Designing a minibinder against a PqqD family protein

A tyrosine stands on an exposed strand of the target, a PqqD family protein from Pseudomonadota. Its backbone is available for sheet hydrogen bonds, and its ring lies beside a patch of leucines and valine. The starting design, an 83-residue minibinder, pairs its first strand with that strand and lays a helix over the patch. Every structure here, and every gain, loss or tie, comes from computation rather than measurement.

Target sequence, possibly one domain of the protein: MDTQPRSSLDFSVIVVPSPEVLAQELDGEAVLLNLDSECYFGLDDVGTRVWQHLLEHRRLERVCEEMRKEYEVDESSLRADILRLVEELIEAGIVTIEADSANDAGDS

Starting design: SRFRVVAQRLIREDGLVTGDFEVKPYDPEEEVTEEEVRKAVEKTLLALVLMAERQGYLVEYSDFEIDEDDISRGTMWMRIVKQ

Predicted complex (target, then binder):
């Protein structure tokens, strides 16, 4: 029963790169390009690490856990920064989110 | 770095790819300097050039221009030719 899109992002979601996104990394900083929307998004070094963990783990909870292993940072601040970045990536069409169930009911 | 490049409206017409950019600090209380903007945009544009080359295009030229009234914003472009 898919009646409406999720309006709030939480750490149980799975984040999936859009299939038309290209990435190019220079000196530890990534540029992401969505070929369909023709939008691009540049990341700094920390944002690039978040992106790399998103590609590997997909779940935001796991992304946060991995970032905390690499950086000494307050967890609540890190979680807020990750959510803000992911919201911007969704707005740019770079990623989409899926419900945390294994497979959704509609695939078209 | 304490900022990110956000670009809008990457338009491709007759081999000319153009887009507007904005360099935003992660900390909204900070201001970017022109030097920081130039470095961020140069890196972003180089990445886009490399992407085009990986897709089989020749990039004949690329450049960018920072707005006179807002150093955090501007326009970038590159001319591509399919080989």
């Amino acid at each position: 029963m898919d009646t409406q899109p999720r309006s709030s992002l939480d750490f149980s979601v799975i984040v999936v790169p859009s299939p038309e996104v290209l990435a190019q990394e220079l000196d530890g900083e990534a540029v992401l390009l969505n070929l369909d929307s023709e939008c691009y998004f540049g990341l700094d070094d920390v944002g690039t690490r978040v992106w790399q963990h998103l590609l590997e783990h997909r779940r935001l909870e796991r992304v946060c856990e991995e970032m905390r292993k690499e950086y000494e940072v307050d967890e609540s601040s890190l979680r807020a920064d990750i959510l803000r970045l992911v919201e911007e990536l969704i707005e740019a069409g770079i990623v989409t989110i899926e419900a945390d169930s294994a497979n959704d009911a509609g695939d078209s | 770095s304490r900022f990110r490049v956000v670009a809008q409206r990457l338009i491709r017409e007759d081999g000319l790819v153009t887009g507007d950019f904005e360099v935003k600090p992660y900390d909204p209380e900070e201001e970017v300097t022109e030097e920081e903007v130039r470095k961020a945009v140069e890196k972003t544009l180089l990445a886009l050039v490399l992407m085009a080359e990986r897709q089989g295009y020749l990039v004949e030229y690329s450049d960018f221009e920072i707005d006179e009234d807002d150093i955090s914003r501007g326009t970038m472009w590159m001319r591509i030719v399919k080989q």

Mutations are always in the binder, and each mutant is made from and compared with the working design, the best one so far.

1. What does V5T do in the binder's first strand, where Val5 makes a backbone hydrogen bond with the target's Gly42? The mutant is predicted to bind better and becomes the working design. Thr5 keeps that bond, while binder Tyr26 loses its hydrogen bond to target Asp44 and binder Leu50 leaves target Leu26. These contacts do not explain the gain. Threonine may suit the spot because it keeps valine's strand-favoring branched shape while adding a hydroxyl.

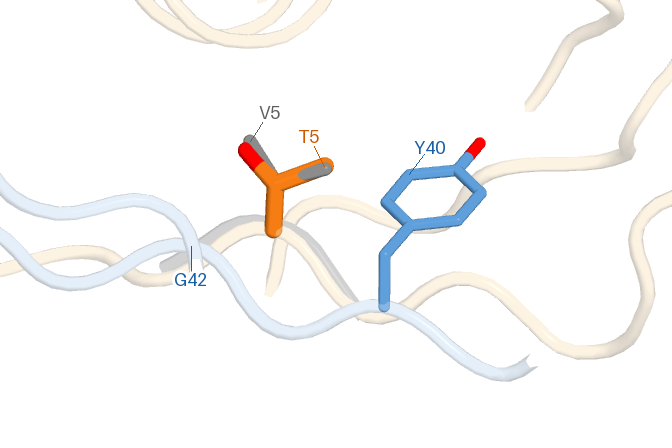
V5T beside target Tyr40 and Gly42, with the old side chain gray, the new one orange and the target's residues blue. Here and below, any dashes link polar atoms that lie close in one sampled model; only those that persist from model to model count as bonds in the text.

2. How does the design fare with Y26W, K39R and T44N? Tyr26, in a loop, now only grazes the target's Asp44 and Arg84; in the helix, Lys39 has no lasting contact and Thr44 rests on target Val31 and Tyr40. This mutant is predicted to bind better, and all three mutations carry forward. Trp26 lies against target Gly47, Asp81 and Leu85, with a backbone hydrogen bond to Arg84. Arg39 stays clear of the target, and Asn44 keeps threonine's partners. The larger ring reaching the target's helices is a plausible cause, though it is not tested alone.

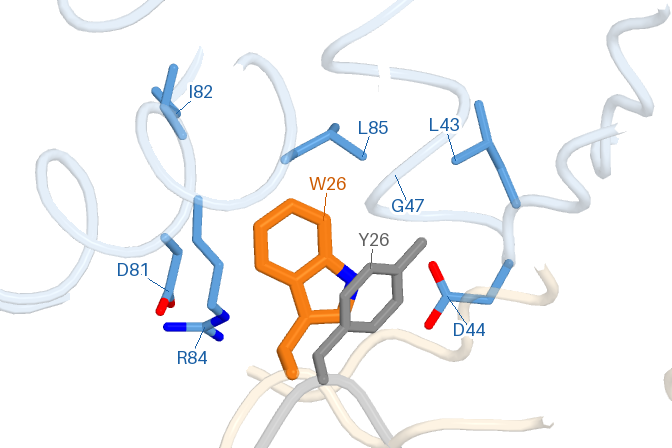
Y26W among target Asp44, Gly47, Asp81, Arg84 and Leu85.

3. What follows from L10G, W26E and K43R? Leu10 pairs its backbone with the target's Glu38 and touches Tyr40, Trp26 sits on the target's helices, and Lys43 touches target Leu26 and forms a salt bridge with Glu29. The mutant is predicted to bind far worse and is set aside. No reliable complex emerges, so any reason is a guess: glycine may loosen the strand, and glutamate puts a negative charge where a ring lay against target Asp81.

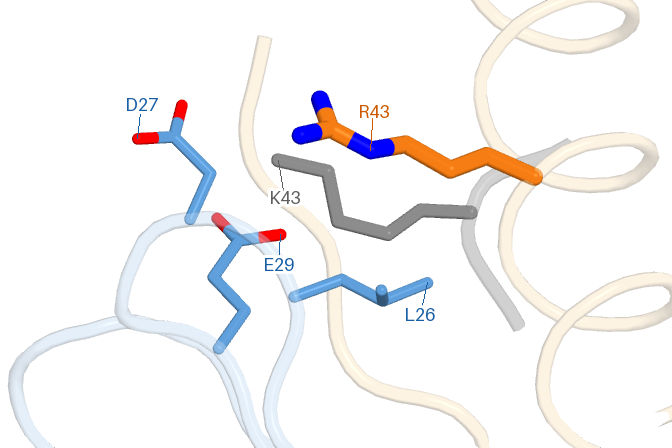
K43R near target Leu26, Asp27 and Glu29.

4. Where do G19A and M51I lead? Gly19, in the second strand, has no stable contact, while Met51, in the helix, spreads over the target's Leu22, Ala23, Gln24, Val31 and Leu33. The pair is predicted to bind better and joins the working design. Ile51 touches just Leu22, Gln24 and Leu33 of that set, and Ala19 makes no steady contact in this model. Isoleucine may cover the hydrophobic patch with less flexibility to lose, or alanine may stiffen its strand; the two cannot be separated.

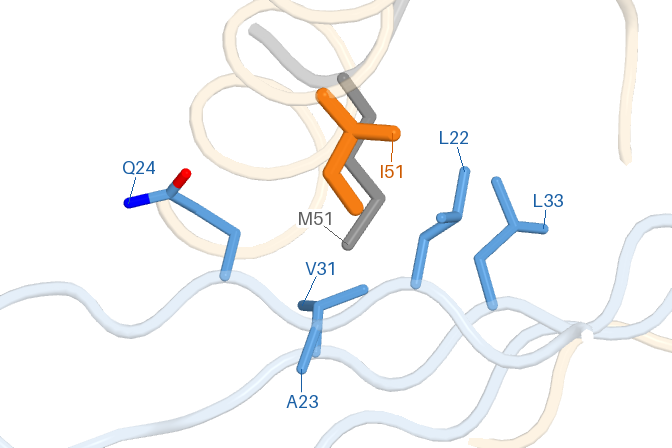
M51I over target Leu22, Ala23, Gln24, Val31 and Leu33.

5. What about F21I, at a second-strand residue that only brushes the target's Tyr40? The mutant is predicted to bind far worse, so Phe21 stays. Ile21 has no lasting target contact, and binder Val6 comes away from target Phe41. So faint an original contact hardly accounts for so large a drop. Perhaps the phenyl ring supports the binder's own fold and holds the first strand in place.

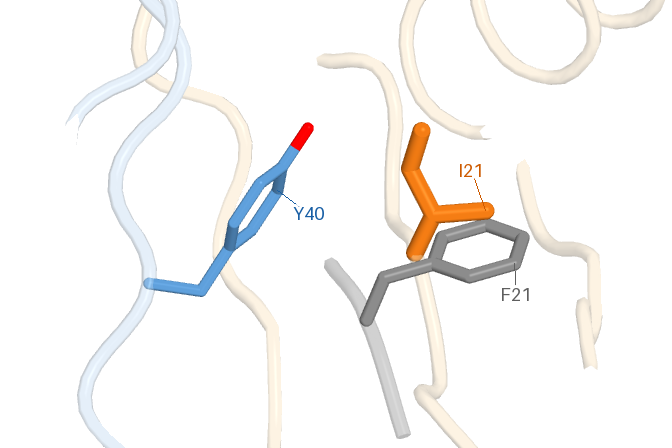
F21I near target Tyr40.

6. How does the first strand respond to F3V and A7L? Phe3 makes a backbone hydrogen bond to the target's Asp44, and Ala7 both pairs with the backbone of target Tyr40 and nestles against it. Together the mutations are predicted to bind far worse, and both are dropped. Val3 hardly reaches Asp44, and Leu7 touches target Cys39 and Tyr40 without the backbone bond. Weakened strand pairing is a likely cause, though either mutation could be responsible.

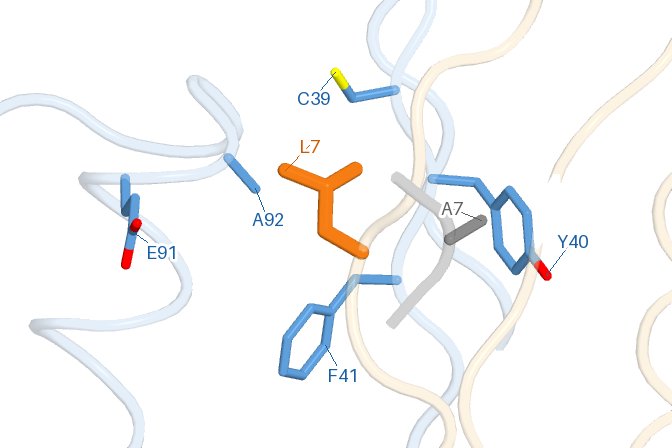
A7L with target Cys39, Tyr40, Phe41, Glu91 and Ala92.

7. Does R2K matter, given that Arg2, in the opening loop, only skims the target's Asp44? The mutant is predicted to bind about as well, and the working design keeps arginine. Lys2 skims Asp44 in the same way, while binder Arg4 loses its packing on target Glu88 and binder Thr5 its packing on target Tyr40. Swapping one long, positive side chain for another at the rim presumably changes little.

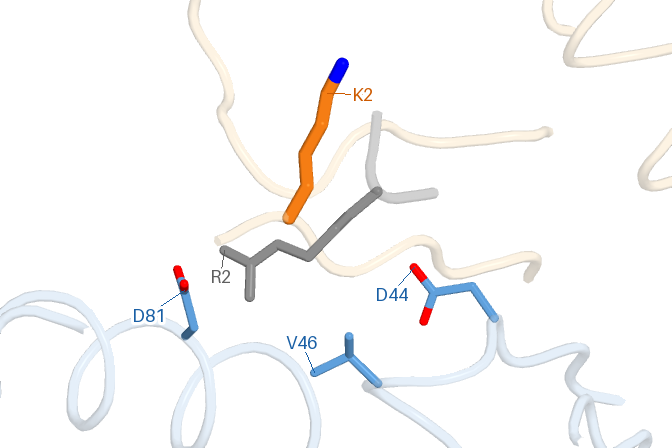
R2K near target Asp44, Val46 and Asp81.

8. What happens with Q8Y and R9I? Both sit in the first strand, with Gln8 in faint contact with the target's Glu38 and Cys39, and Arg9 with Glu38. The mutant is predicted to bind better and takes over as the working design. Tyr8 leans on target Cys39, while Ile9 lies against target Glu38, Cys39 and Tyr40 and takes over the backbone bond to Glu38 from binder Leu10. Two strand-favoring, largely nonpolar residues probably settle this end of the pairing, though neither can be credited alone.

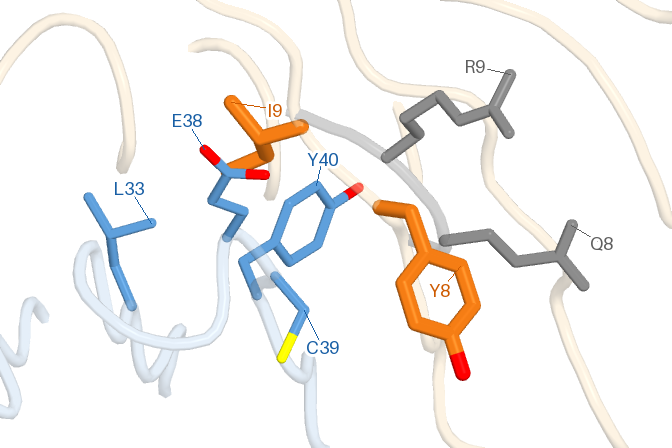
Q8Y and R9I alongside target Leu33, Glu38, Cys39 and Tyr40.

9. What comes of V6N with A7L? Val6 rests on the target's Phe41, and Ala7 has its backbone bond and close packing with target Tyr40. This combination is predicted to bind far worse and is discarded. Asn6 scarcely meets Phe41, and Leu7 touches Tyr40 without pairing with it. Binder Ile9 also leaves target Cys39, and binder Met76 leaves Tyr40. Asparagine is probably a poor match for an aromatic surface, and leucine may crowd the space around the tyrosine.

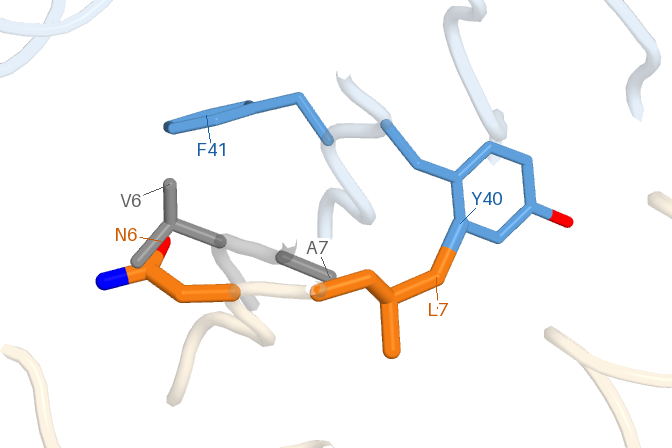
V6N and A7L against target Tyr40 and Phe41.

10. What is the effect of F21Y and L48A? Phe21 is at the fringe of the target's Tyr40, while Leu48, in the helix, presses on target Val31 and Tyr40. The model predicts far worse binding, and the working design stands. Tyr21 has no steady contact and Ala48 hardly reaches Tyr40. Contacts shift elsewhere too, with binder Trp26 trading its bond to target Arg84 for one to Asp44. Alanine likely leaves a hollow, but position 21 has already proved sensitive, so the hydroxyl may share the blame.

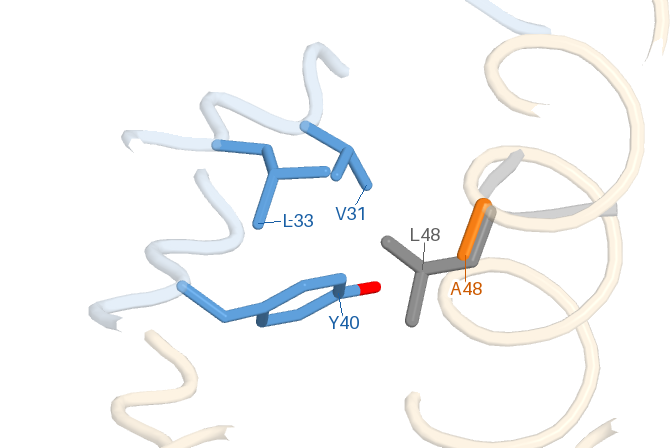
L48A facing target Val31, Leu33 and Tyr40.

11. How do T5P, L50N and I51P play out? Thr5 pairs with the target's Gly42 and touches Tyr40, Leu50 covers target Gln24 and Leu26, and Ile51 covers target Leu22, Gln24 and Leu33. The mutant is predicted to bind far worse and goes no further. It yields no trustworthy bound structure. Proline lacks the amide hydrogen that strands and helices use for bonding, so placing one in each may disrupt both halves of the interface.

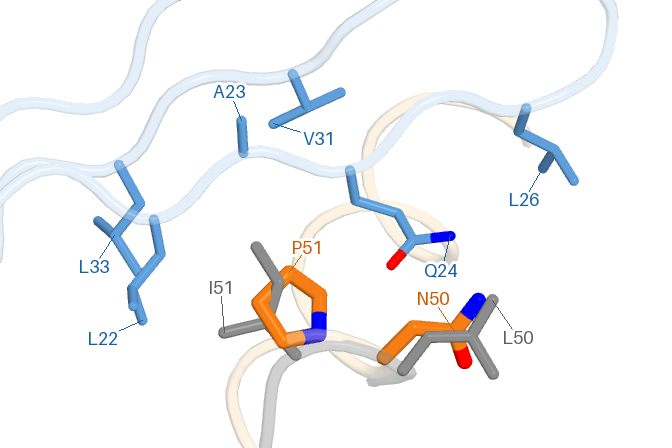
L50N and I51P near target Leu22, Gln24, Leu26, Val31 and Leu33.

12. What does L50A do on its own, at a helix position lying on the target's Gln24 and Leu26? Predicted binding is essentially unchanged, and Leu50 is retained. Ala50 still touches Gln24. Binder Ala47 picks up target Leu26, while binder Leu46 lets go of it. The helix seems able to redistribute its contacts here, which suggests that bulk at position 50 is optional.

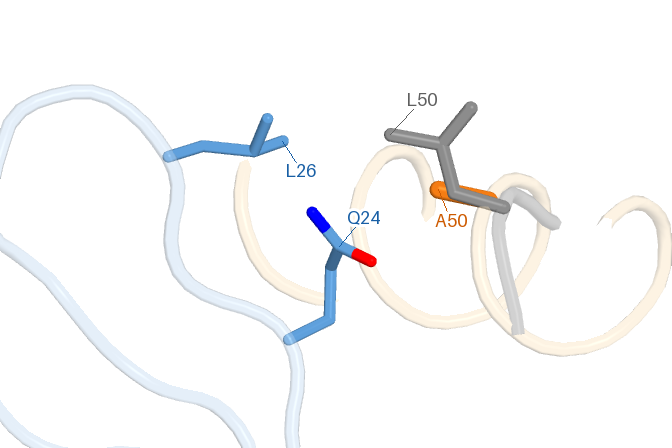
L50A beside target Gln24 and Leu26.

13. And R2N with K43H? Arg2 now rests on the target's Val46, and Lys43 lies against target Glu29 in a salt bridge. The mutant is predicted to bind no better and no worse, so neither mutation is adopted. Asn2 makes a backbone hydrogen bond to target Asp44, and His43 touches target Leu26 and hydrogen-bonds to Asp27. The salt bridge appears replaceable, perhaps because other polar contacts serve as well at the edge of the site.

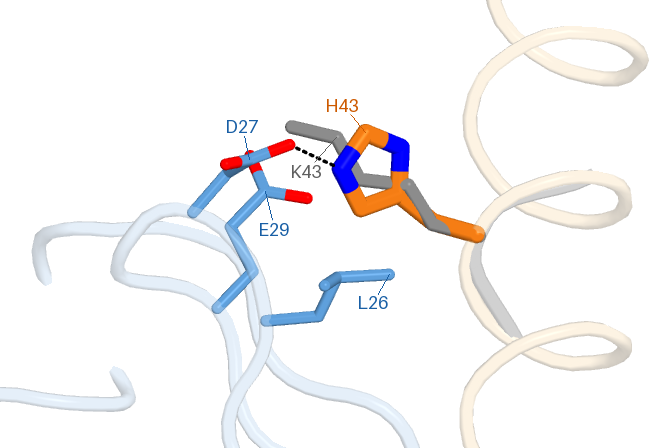
K43H near target Leu26, Asp27 and Glu29.

14. What results from R4K and A19E? Arg4 lies on the target's Phe41 and forms a salt bridge with Glu88, and Ala19 by now touches target Tyr40. The pair is predicted to bind far worse and is not kept. Lys4 preserves both of arginine's interactions and Glu19 still touches Tyr40, but binder Ile9 loses its packing on target Cys39 and Tyr40. A larger, charged residue beside the tyrosine may displace Ile9, though a cost from lysine cannot be excluded.

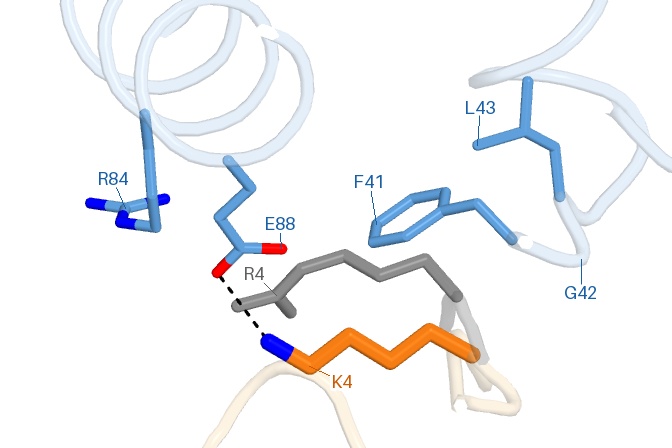
R4K with target Phe41, Gly42, Leu43, Arg84 and Glu88.

15. How does T5H compare, where Thr5 touches the target's Tyr40 and pairs with Gly42? The mutant is predicted to bind worse, so threonine remains. His5 keeps both interactions, yet binder Arg2 leaves target Val46, Ile9 leaves target Cys39, and Trp26 loses its bond to target Arg84. The bulkier ring may nudge the whole strand. Valine, threonine and histidine all make the bond to Gly42, so the preference probably lies in the side chain, with small and polar doing best.

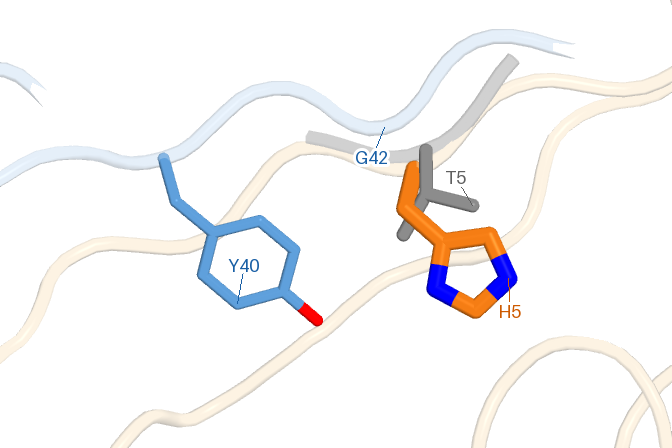
T5H beside target Tyr40 and Gly42.

16. Where do P28K and L48P take the design? Pro28, in a loop, just reaches the target's Arg84, and Leu48 sits on target Val31 and Tyr40. Far worse binding is predicted, and both are left behind. The model finds no convincing arrangement of the two proteins. Proline would be expected to distort the helix and remove leucine's packing, while lysine may add repulsion near Arg84.

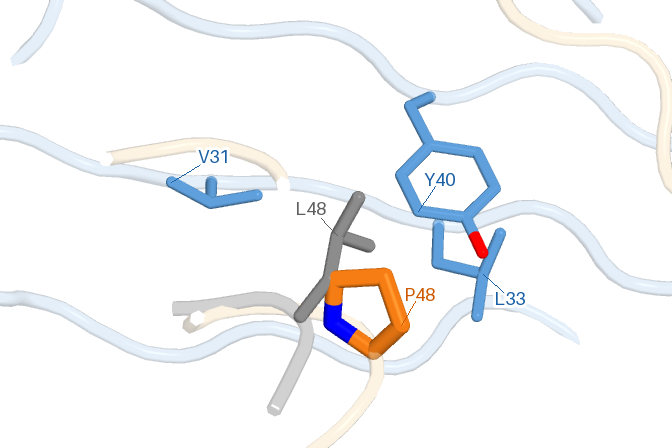
L48P near target Val31, Leu33 and Tyr40.

17. What do F3Y, A7P and N44T do together? Phe3 touches the target's Asp44 and makes a backbone bond to it, Ala7 pairs with target Tyr40, and Asn44 touches target Val31 and Tyr40, hydrogen-bonding to the latter. This mutant is predicted to bind far worse, leaving the working design as it is. Tyr3 keeps its contacts and Thr44 packs without the hydrogen bond. Pro7 only grazes target Cys39 and Tyr40, and binder Leu48 leaves Tyr40. Proline is the main suspect, since it cannot donate a backbone hydrogen bond.

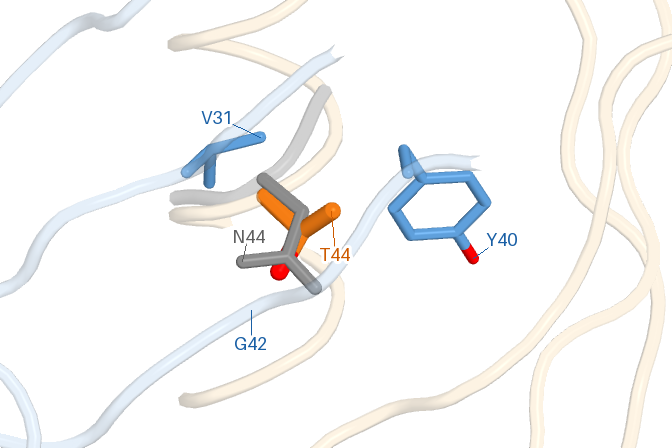
N44T with target Val31, Tyr40 and Gly42.

18. What of I9L and L46I? Ile9 pairs with the target's Glu38 and also touches Cys39 and Tyr40, while Leu46, in the helix, rests on target Leu26. The mutant is predicted to bind about equally well and is not taken up. Leu9 keeps those interactions and reaches target Leu33 too. Ile46 stays on Leu26, though binder Leu50 slips off it. Both positions seem to need hydrophobic bulk more than an exact shape.

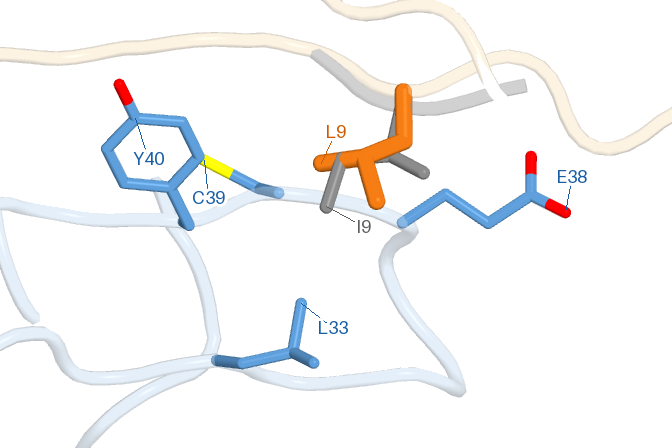
I9L among target Leu33, Glu38, Cys39 and Tyr40.

19. What is the result of R4A with A7L? Arg4 has its contact with the target's Phe41 and its salt bridge to Glu88, and Ala7 its pairing with target Tyr40. The mutant is predicted to bind far worse and is dropped. Ala4 loses both interactions and merely brushes target Gly42. Leu7 keeps the backbone bond this time, but binder Ile9 again leaves target Cys39 and Met76 leaves Tyr40. Losing arginine's contacts plausibly hurts. Leucine may also crowd its neighbors, although it is never tested alone.

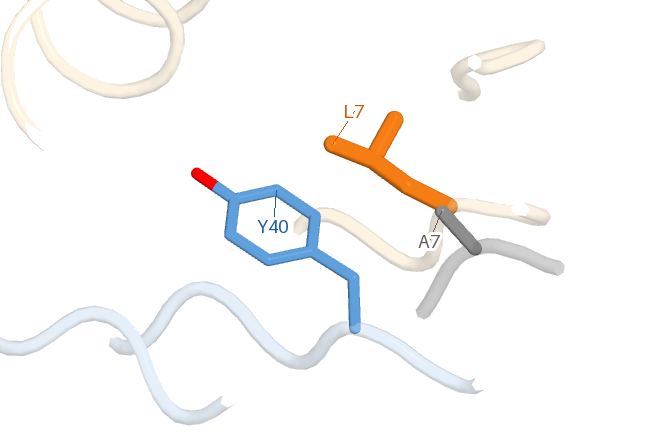
A7L against target Tyr40.

The best design overall is mutant 8, which carries V5T, Q8Y, R9I, G19A, Y26W, K39R, T44N and M51I. It is predicted to bind far better than the starting design, and its interface is modelled with confidence.

Final design: SRFRTVAYILIREDGLVTADFEVKPWDPEEEVTEEEVRRAVEKNLLALVLIAERQGYLVEYSDFEIDEDDISRGTMWMRIVKQ

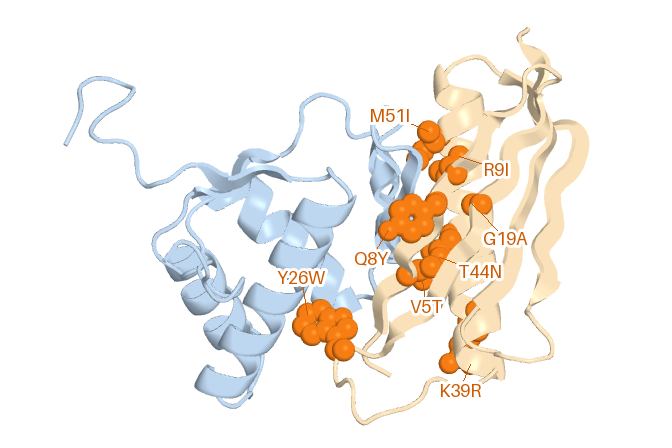
The whole final complex, with the target pale blue, the binder pale orange and the side chains that differ from the start as orange spheres.

What, then, does this target want from a binder? Above all, the predictions favor a strand that pairs with the target's Glu38, Tyr40 and Gly42, through binder positions 9, 7 and 5. Along it they favor threonine at 5, valine at 6 against target Phe41, a small alanine at 7, and tyrosine at 8 with isoleucine or leucine at 9. Binder Arg4 adds a salt bridge to target Glu88.

They also favor enclosing the target's Tyr40 with binder Ala19, Asn44, Leu48 and Met76, and covering target Leu22, Val31 and Leu33 with nonpolar helix residues such as Leu48 and Ile51. Tryptophan at binder position 26 extends the interface to the target's helices, and Phe21 is worth keeping despite its slight contact. Binder positions 2, 43, 46 and 50 appear to allow some freedom.

The predictions count against isoleucine at binder position 21 and histidine at 5. On the weaker evidence of combined mutations, they also discourage proline in the pairing strand or the helix, bulk at 7, a charge at 19, and trimming Arg4 or Leu48 to alanine.